Student: The target is the bacterial divalent-cation tolerance protein CutA: MRDAFWVYVTAENEAEAKLIAKTVVEERLAACANLLGGIQSIYWWEGKVCEGEEVALVLKTSNARKTELIDRIKQLHSYDCPCIVCLPIADGNPGFLSWIAAETS

The starting nanobody, numbered sequentially along its chain, is: QVQLQESGGGLVQAGGSLRLSCAASGRSISEYDVGWFRQAPGKEREFVATVNHKTGRTVYADFVKGRFTLSRDNAKNMVYLQMNSLKPEDTAVYYCGAYRKFFHSTGEESFQYWGQGTQVTVSS

Co-folded model of the target and the binder:
């Protein structure tokens, strides 16, 4: 089923990640969210390799809701240009994939 | 470049209140996340409060819990910290800071612009 998406998001802290997750699931923009906890980030910024700590979460949604989900996360997010990236789910448990579509219809 | 100048510090008795001000110049404060940090003698600088310029959401350190209120007045280019129910443990130099969060995490190292600080002393 190519109608389901794994959406990876990084957030400033646990409170922000939880706010985003709860809001978008309650609004049916995602079927579920997984709060993965703290991560260490290594990245280029202004010509330097920098390090930081963030929180990661994953949302599962349908193709029908994907764009609206991205926009809603942007509105809720404290960053000016947050990491919000979508990966198509190539295959999986058919019942679970059907459930994603049903809960985001 | 934004420049920041704190004021409003002083000596106050425990249980009292104080309002710190941070005047910004050079750029509009509305372009930045702003916050307050404090540093007691012999201790590391610690986070007090921030407000996100985009969402307006505030974050407070656990030790603050309802005693301090961060606010800003974009028209006057000012940031404030209302401190109530002050304790001797709140004695420190308080710094105003500014930063834009493009896609980075928050922390002292994320703040790019700092004021010179204002002393708050709470007597018992």
């Amino acid at each position: 089923m190519r109608d389901a998406f794994w959406v990876y998001v990084t957030a400033e802290n646990e409170a922000e990640a939880k706010l985003i997750a709860k809001t978008v699931v309650e609004e049916r923009l995602a079927a579920c969210a997984n709060l993965l906890g703290g991560i260490q980030s290594i990245y280029w910024w202004e010509g330097k390799v920098c390090e930081g700590e963030e929180v990661a979460l994953v949302l599962k949604t349908s193709n029908a809701r994907k764009t609206e989900l991205i926009d809603r996360i942007k509105q809720l997010h404290s960053y000016d240009c947050p990491c919000i990236v979508c990966l198509p789910i190539a295959d999986g448990n058919p019942g679970f994939l059907s459930w994603i579509a049903a809960e985001t219809s | 470049q934004v420049q920041l100048q704190e004021s409003g510090g002083g000596l106050v008795q425990a249980g009292g209140s104080l309002r710190l001000s941070c005047a910004a110049s050079g750029r509009s404060i509305s372009e930045y996340d702003v916050g307050w940090f404090r540093q007691a003698p012999g201790k590391e600088r610690e986070f007090v409060a921030t407000v996100n310029h985009k969402t307006g959401r505030t974050v407070y350190a656990d030790f603050v819990k309802g005693r301090f209120t961060l606010s800003r007045d974009n028209a006057k280019n000012m940031v404030y910290l209302q401190m109530n129910s002050l304790k001797p443990e709140d004695t420190a130099v308080y710094y105003c800071g500014a930063y834009r969060k493009f896609f980075h995490s928050t922390g002292e190292e994320s703040f790019q612009y700092w004021g010179q600080g204002t002393q708050v002393t709470v007597s018992s």

Tutor: All structures and binding effects here are predicted by computation, not measured in a laboratory.

Student: What happens with K54I/F102K, in the binder's CDR2 and CDR3?

Tutor: This mutant is predicted to bind worse, so the start remains the incumbent. It trades a charge for a hydrophobic group at 54 and does the reverse at 102. Neither design has a reliable placement on CutA, so contacts cannot explain the difference.

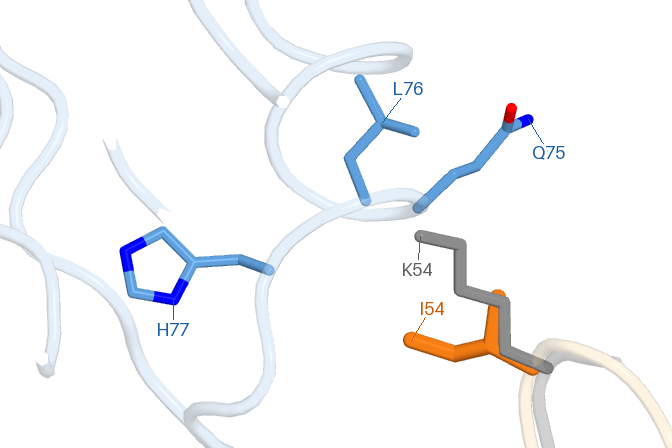
K54I near target Q75, L76 and H77, with the old binder laid onto the new pose, the old side chain gray, the new one orange and target residues blue. In every panel, a dashed line is a polar contact in that particular model; a bond that most other predictions lack is treated as absent in the text.

Student: And T55M in CDR2 with F102Y/F103S/H104P in CDR3?

Tutor: T55M/F102Y/F103S/H104P is a predicted loss against the start. It removes an aromatic ring at 103 and constrains the backbone at 104, but the binding mode stays uncertain and no single replacement can be blamed.

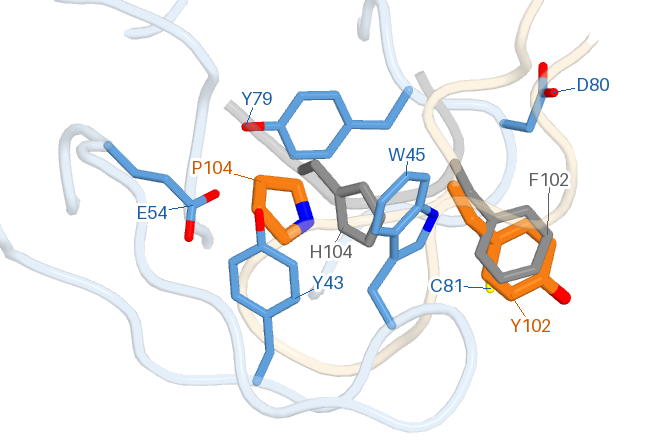
F102Y and H104P with target Y43, W45, E54, Y79, D80 and C81.

Student: What about K54Y alone?

Tutor: It is less likely to bind than the start, by the model. There are still no dependable contacts to read, though both mutants that remove the binder's K54 fare worse, hinting that its flexible, charged side chain is useful.

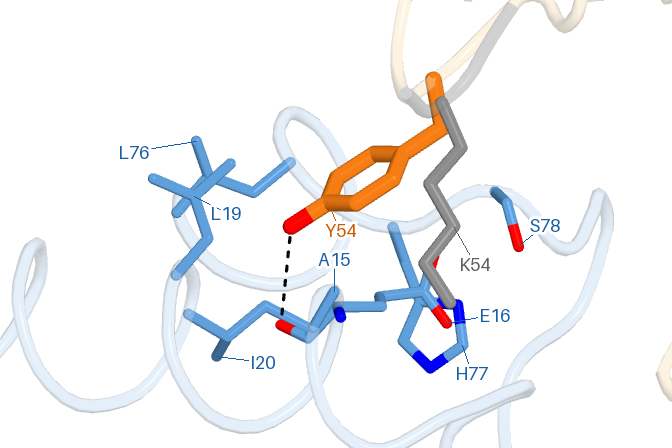
K54Y near target E16, L19, L76, H77 and S78, with the old binder laid onto the new pose.

Student: How does R100P/F102Y do, within CDR3?

Tutor: It is predicted to bind better and becomes the incumbent. A credible pose now appears, with the binder's Y102 lying against target W45, D80 and C81 and forming backbone-to-backbone hydrogen bonds with the latter two. The binder's P100 has no consistent contact. Proline may help shape the loop, but the two replacements share the credit.

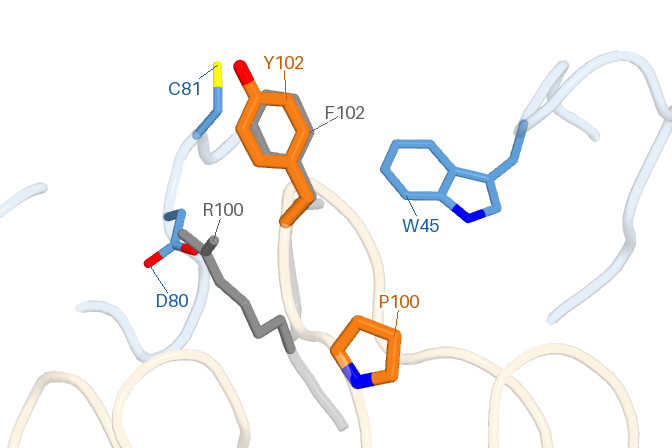
R100P and F102Y with target W45, D80 and C81.

Student: Next door, what does F103T do?

Tutor: It brings a predicted gain and is carried forward. The binder's F103 rested on target Y43 and W45, whereas the smaller T103 sits against target C81. The binder's H104 also loses a hydrogen bond to target Y43. These contacts do not clearly explain the gain; perhaps less bulk lets the loop settle more comfortably.

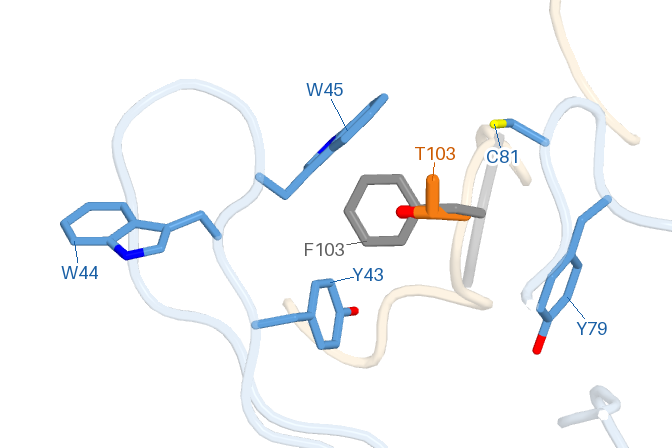
F103T with target Y43, W44, W45, Y79 and C81.

Student: Suppose E31R in CDR1 is paired with H104N in CDR3?

Tutor: The pair is predicted to bind far worse, and the pose becomes unreliable. In the incumbent, E31 has no regular partner, while H104 lies against target Y43 and E54. Losing that ring could matter, although this mutant cannot separate it from the charge reversal.

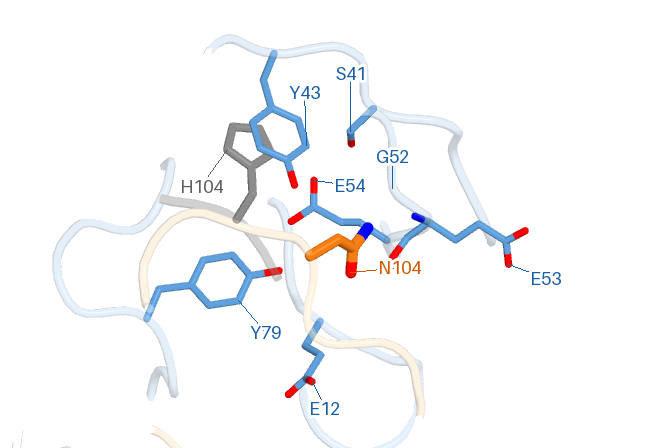
H104N near target S41, Y43, E54 and Y79, with the mutant laid onto the incumbent's pose.

Student: What of H53K/P100R/Y102F/T103F, which restores the original CDR3 and alters CDR2?

Tutor: That is a large predicted loss. The binder's K53 makes a salt bridge to target D80, in place of histidine's hydrogen bond and packing. Binder R100 loses the contact that P100 has with target W45 in the incumbent, F102 keeps tyrosine's contacts, and F103 returns to target Y43 and W45. Undoing earlier gains probably contributes, and a new salt bridge is no guarantee of improvement.

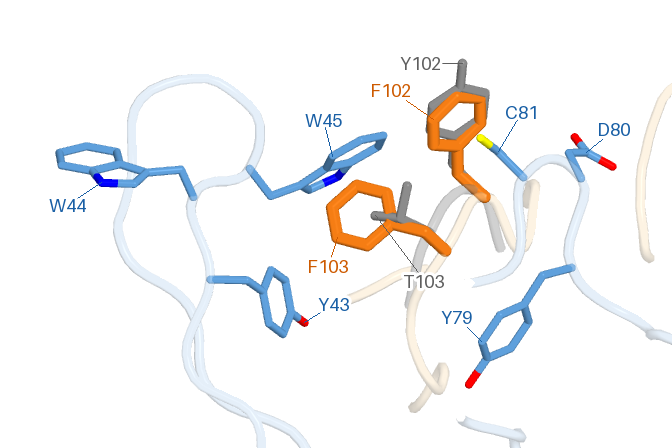
Y102F and T103F with target Y43, W45, Y79, D80 and C81.

Student: How about T55A/R57Y, both in CDR2?

Tutor: By the model, it is much less likely to bind, with no trustworthy pose. The incumbent's T55 only grazes target Q75, L76 and H77. Its R57 does more, forming a salt bridge with target E16, resting on L19 and hydrogen bonding to the L76 backbone. Tyrosine cannot supply that charge, making it the likelier cause.

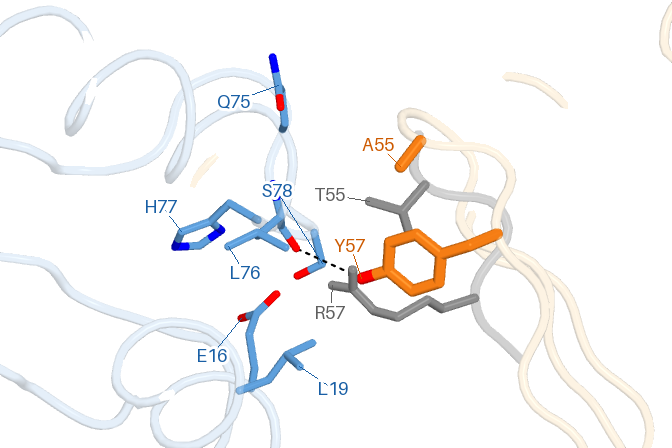
T55A and R57Y with target E16, L19, Q75, L76, H77 and S78.

Student: And T55S in CDR2 with Y102H/T106S/F111W in CDR3?

Tutor: T55S/Y102H/T106S/F111W is predicted to bind worse. The binder's H102 preserves tyrosine's contacts, but S55 loses threonine's light touch, and S106 merely brushes the surface where T106 hydrogen bonds to target Y43. Binder W111 gives up phenylalanine's packing against target W45, E46 and K48. Several small losses may add up.

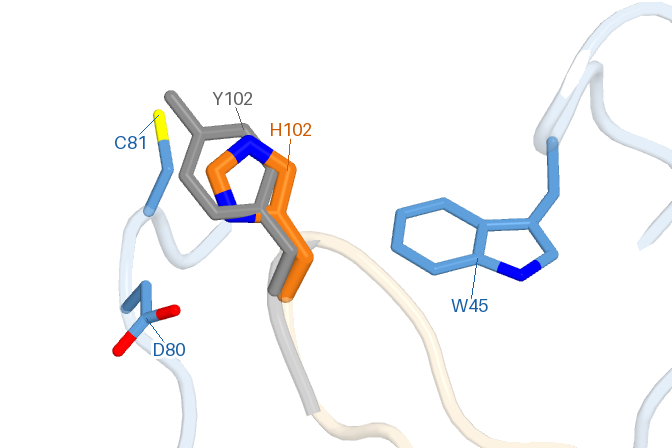
Y102H with target W45, D80 and C81.

Student: What does H104M/F111I do to CDR3?

Tutor: It gives a predicted loss. The binder's M104 keeps histidine's contacts with target Y43 and E54 and also reaches S41, while I111 loses the patch around target W45. That missing packing could be responsible, but so could the loss of a polar group at 104.

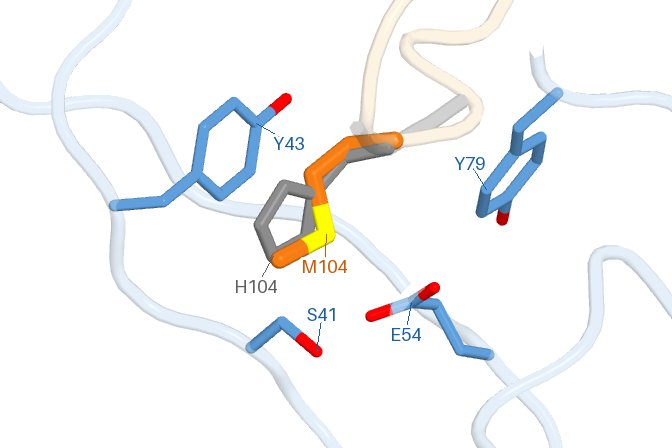
H104M with target S41, Y43, E54 and Y79.

Student: What about H104N on its own?

Tutor: It is predicted to bind far worse, and no convincing pose remains. So this replacement is harmful in the present incumbent even without E31R. Asparagine is smaller than histidine and may cover target Y43 and E54 too poorly in this version of the loop.

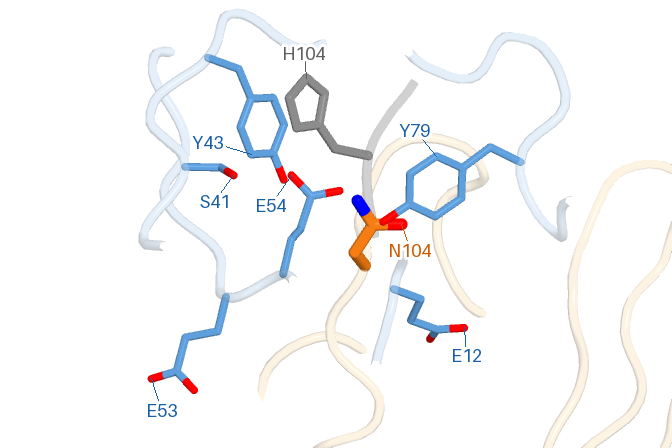
H104N near target S41, Y43, E53, E54 and Y79, with the mutant laid onto the incumbent's pose.

Student: How does K54R/R57E/Y102K/G107L fare, across CDR2 and CDR3?

Tutor: The predicted loss is large, and the placement is uncertain. The incumbent's K54 hydrogen bonds to the backbone of target K74, H77 and Y79, an arrangement arginine may not fit. Binder E57 would put a negative charge near target E16, K102 removes the ring beside target W45, and L107 adds bulk where glycine skims target Y43 and E51. Any of these could contribute.

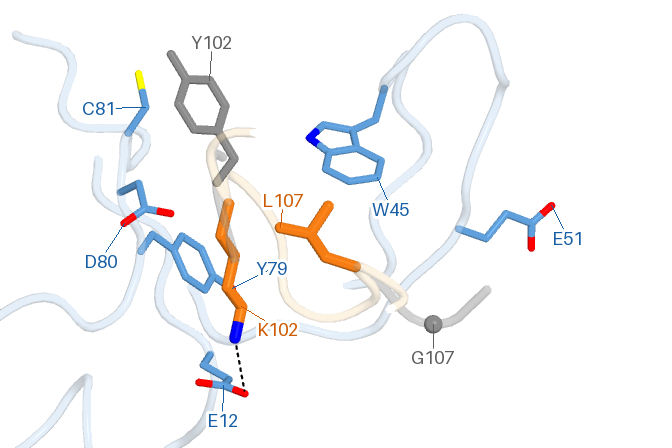
Y102K and G107L with target E12, W45, E51, Y79, D80 and C81.

Student: And N52D in CDR2 with P100F/K101Y/S110A in CDR3?

Tutor: N52D/P100F/K101Y/S110A is far less likely to bind, by the model, and lacks a dependable pose. The incumbent's N52 hydrogen bonds to the target S78 backbone, and its K101 forms a salt bridge with target E12. Aspartate has no side-chain donor and tyrosine no positive charge, so both interactions are plausibly lost. The mutant also enlarges the binder's P100 beside target W45 and trims S110, which only brushes target K48.

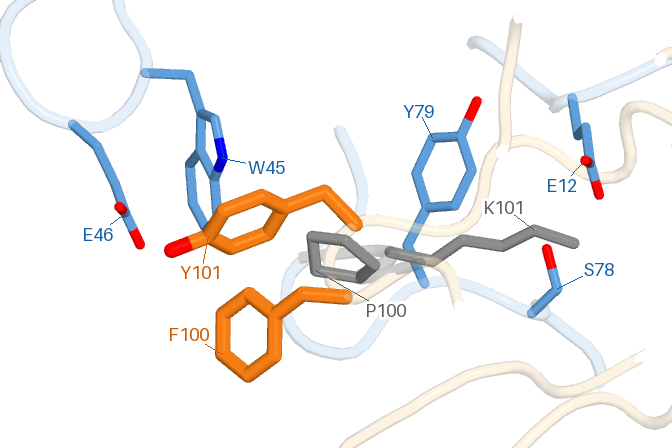
P100F and K101Y near target E12, W45, E46, S78 and Y79, with the mutant laid onto the incumbent's pose.

Student: What happens with E31R in CDR1 and P100R/H104N/E109G in CDR3?

Tutor: E31R/P100R/H104N/E109G is predicted to bind better, and all four replacements enter the incumbent. The binder's R100 keeps proline's contact with target W45 and adds a salt bridge to D80, which binder R31 lightly touches. Binder N104 retains the packing on target Y43 and E54 and gains a hydrogen bond to E54. Position 109 has no lasting contact either way.

Nearby, the binder's S105 leaves target E12 and gains a hydrogen bond to target Y79, while binder T106 pairs backbones with target E53.

Student: How does that square with the earlier H104N mutants?

Tutor: E31R/H104N was a large predicted loss, so P100R, E109G or both must change the context. A more positive binder may suit this acidic surface, and glycine may let the loop rearrange. Yet P100R also appeared in a losing mutant, so the credit belongs to the combination.

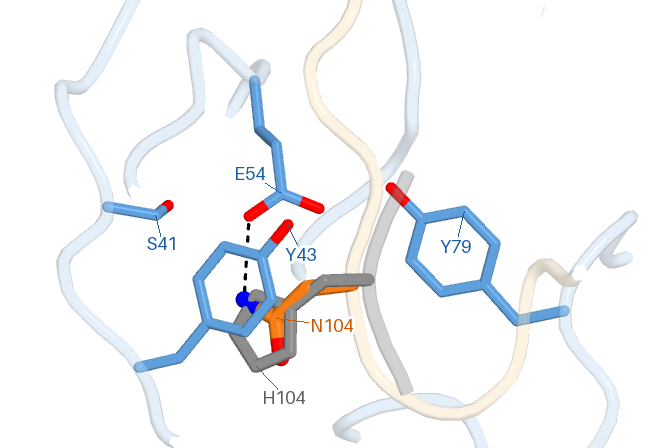
H104N with target S41, Y43, E54 and Y79.

Student: What about R57W in CDR2 with Y99V/Y102P/T106S in CDR3?

Tutor: R57W/Y99V/Y102P/T106S is predicted to bind much worse than the new incumbent, and its pose is doubtful. Tryptophan cannot replace the binder's salt bridge to target E16. Proline at 102 lacks both the aromatic ring and the backbone NH, likely disrupting the pairing with target D80 and C81. The effects of shrinking binder Y99, near target Y43, and T106, beside target E53, cannot be separated from these.

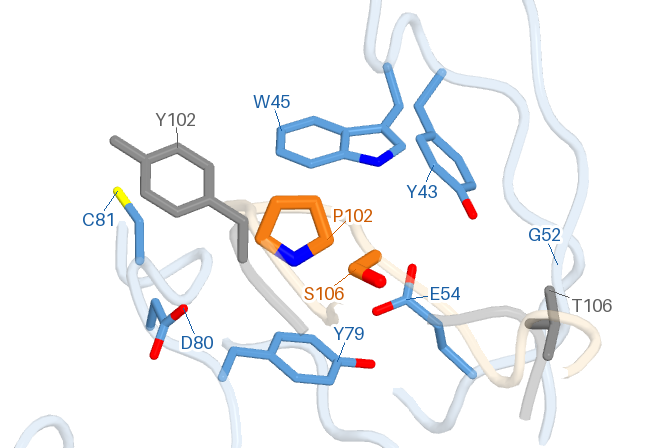
Y102P and T106S with target Y43, W45, E54, Y79, D80 and C81.

Student: And Y99D alone?

Tutor: A large predicted loss follows, with no reliable pose. The binder's Y99 makes only slight contact with target Y43, which hardly explains so much. Its ring may support CDR3 from within, or aspartate may be unwelcome near an acidic target.

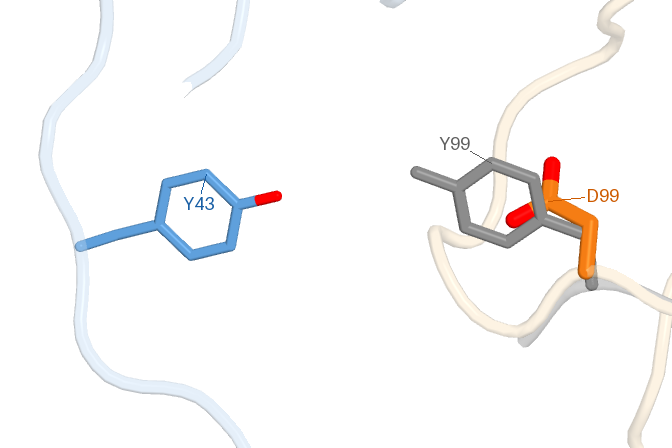
Y99D near target Y43, with the mutant laid onto the incumbent's pose.

Student: How does R57K in CDR2 do with Y99F/T106K/G107N in CDR3?

Tutor: The model finds R57K/Y99F/T106K/G107N far less likely to bind and cannot place it reliably. Lysine keeps the charge at 57 but may not bridge target E16 and the L76 backbone as arginine does. The binder also loses Y99's hydroxyl and gains bulk at 106 and 107, both beside target E53, so the cause is unresolved.

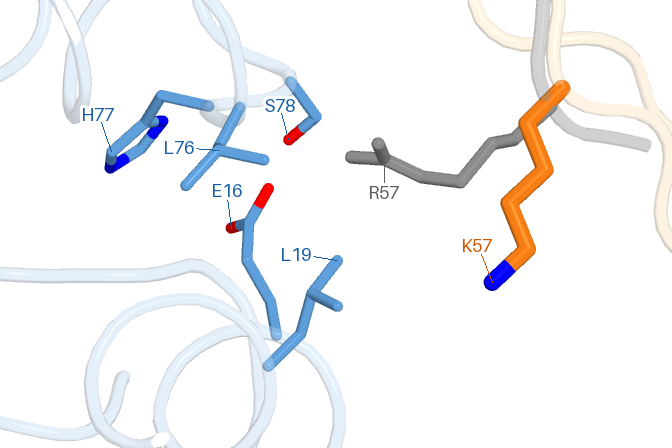
R57K near target E16, L19, L76, H77 and S78, with the mutant laid onto the incumbent's pose.

Student: What about R31G/R57P/K101E/S105R, spanning all three CDRs?

Tutor: It is predicted to bind far worse, with no settled pose. The binder loses the positive partners for target E16 and E12, and E101 may repel the latter. Arginine may also be too large where binder S105 nestles against target Y79. Losing binder R31's faint contact with target D80 probably matters less.

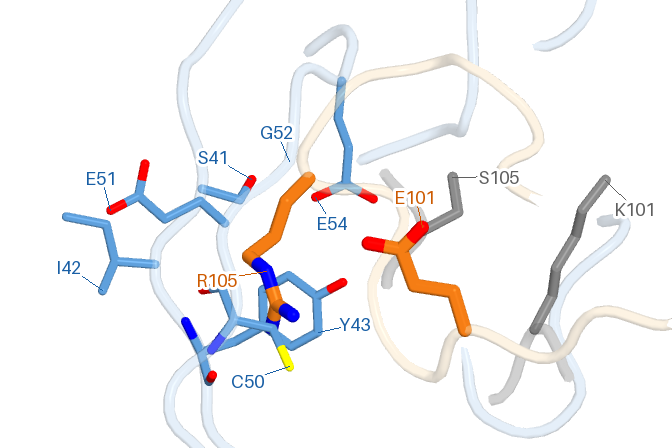
K101E and S105R with target S41, Y43, E51, G52 and E54, the mutant laid onto the incumbent's pose.

Student: And R57Q by itself?

Tutor: That is a predicted loss, so arginine stays. The binder's Q57 holds none of arginine's contacts with target E16, L19 and L76, and binder S105 regaining contact with target E12 does not make up for it. Glutamine is shorter and neutral, which suggests that reach and charge both count here.

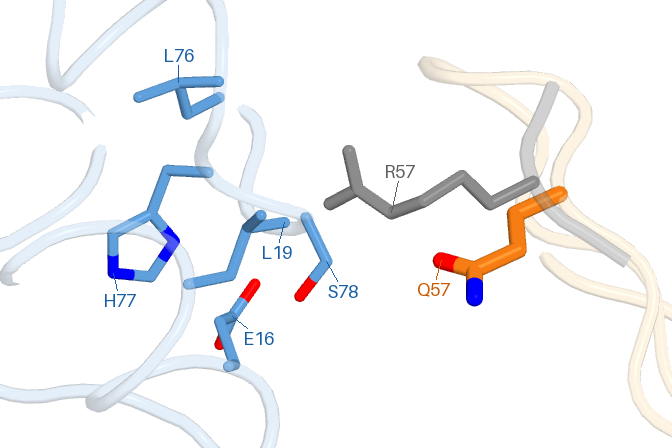
R57Q with target E16, L19, L76, H77 and S78.

Student: Which design comes out best overall?

Tutor: The incumbent, carrying E31R/F102Y/F103T/H104N/E109G relative to the start, with R100 restored. It is predicted to bind far better than the start, though confidence in its interface is only moderate.

Its sequence is: QVQLQESGGGLVQAGGSLRLSCAASGRSISRYDVGWFRQAPGKEREFVATVNHKTGRTVYADFVKGRFTLSRDNAKNMVYLQMNSLKPEDTAVYYCGAYRKYTNSTGEGSFQYWGQGTQVTVSS

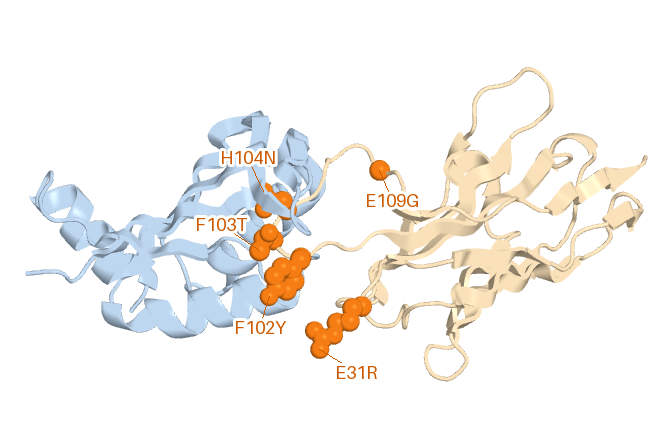
The final complex, with the target pale blue, the binder pale orange and side chains that differ from the start as orange spheres.

Student: So what does CutA want from a binder?

Tutor: The predictions favor positive side chains facing its acidic residues: binder R57 at target E16, R100 at D80 and K101 at E12. Of these, R57 is best supported, by a single replacement. In CDR2, they also favor hydrogen-bond donors: binder N52 and K54 for the target backbone at K74 and H77 to Y79, and H53 for target D80.

In CDR3, they favor an aromatic residue at 102 against target W45, with its backbone free to pair with target D80 and C81. Small polar residues follow: binder T103 at target C81, N104 at Y43 and E54, S105 at Y79 and T106 along the E53 backbone. N104 is favored only alongside its accompanying replacements.

The predictions argue against removing the charge at binder 57, putting aspartate at 99 or tyrosine at 54, and keeping phenylalanine at 103. More tentatively, since these changes came in groups, they disfavor acids at 52, 57 or 101, proline or lysine at 102, and bulk at 105 to 107.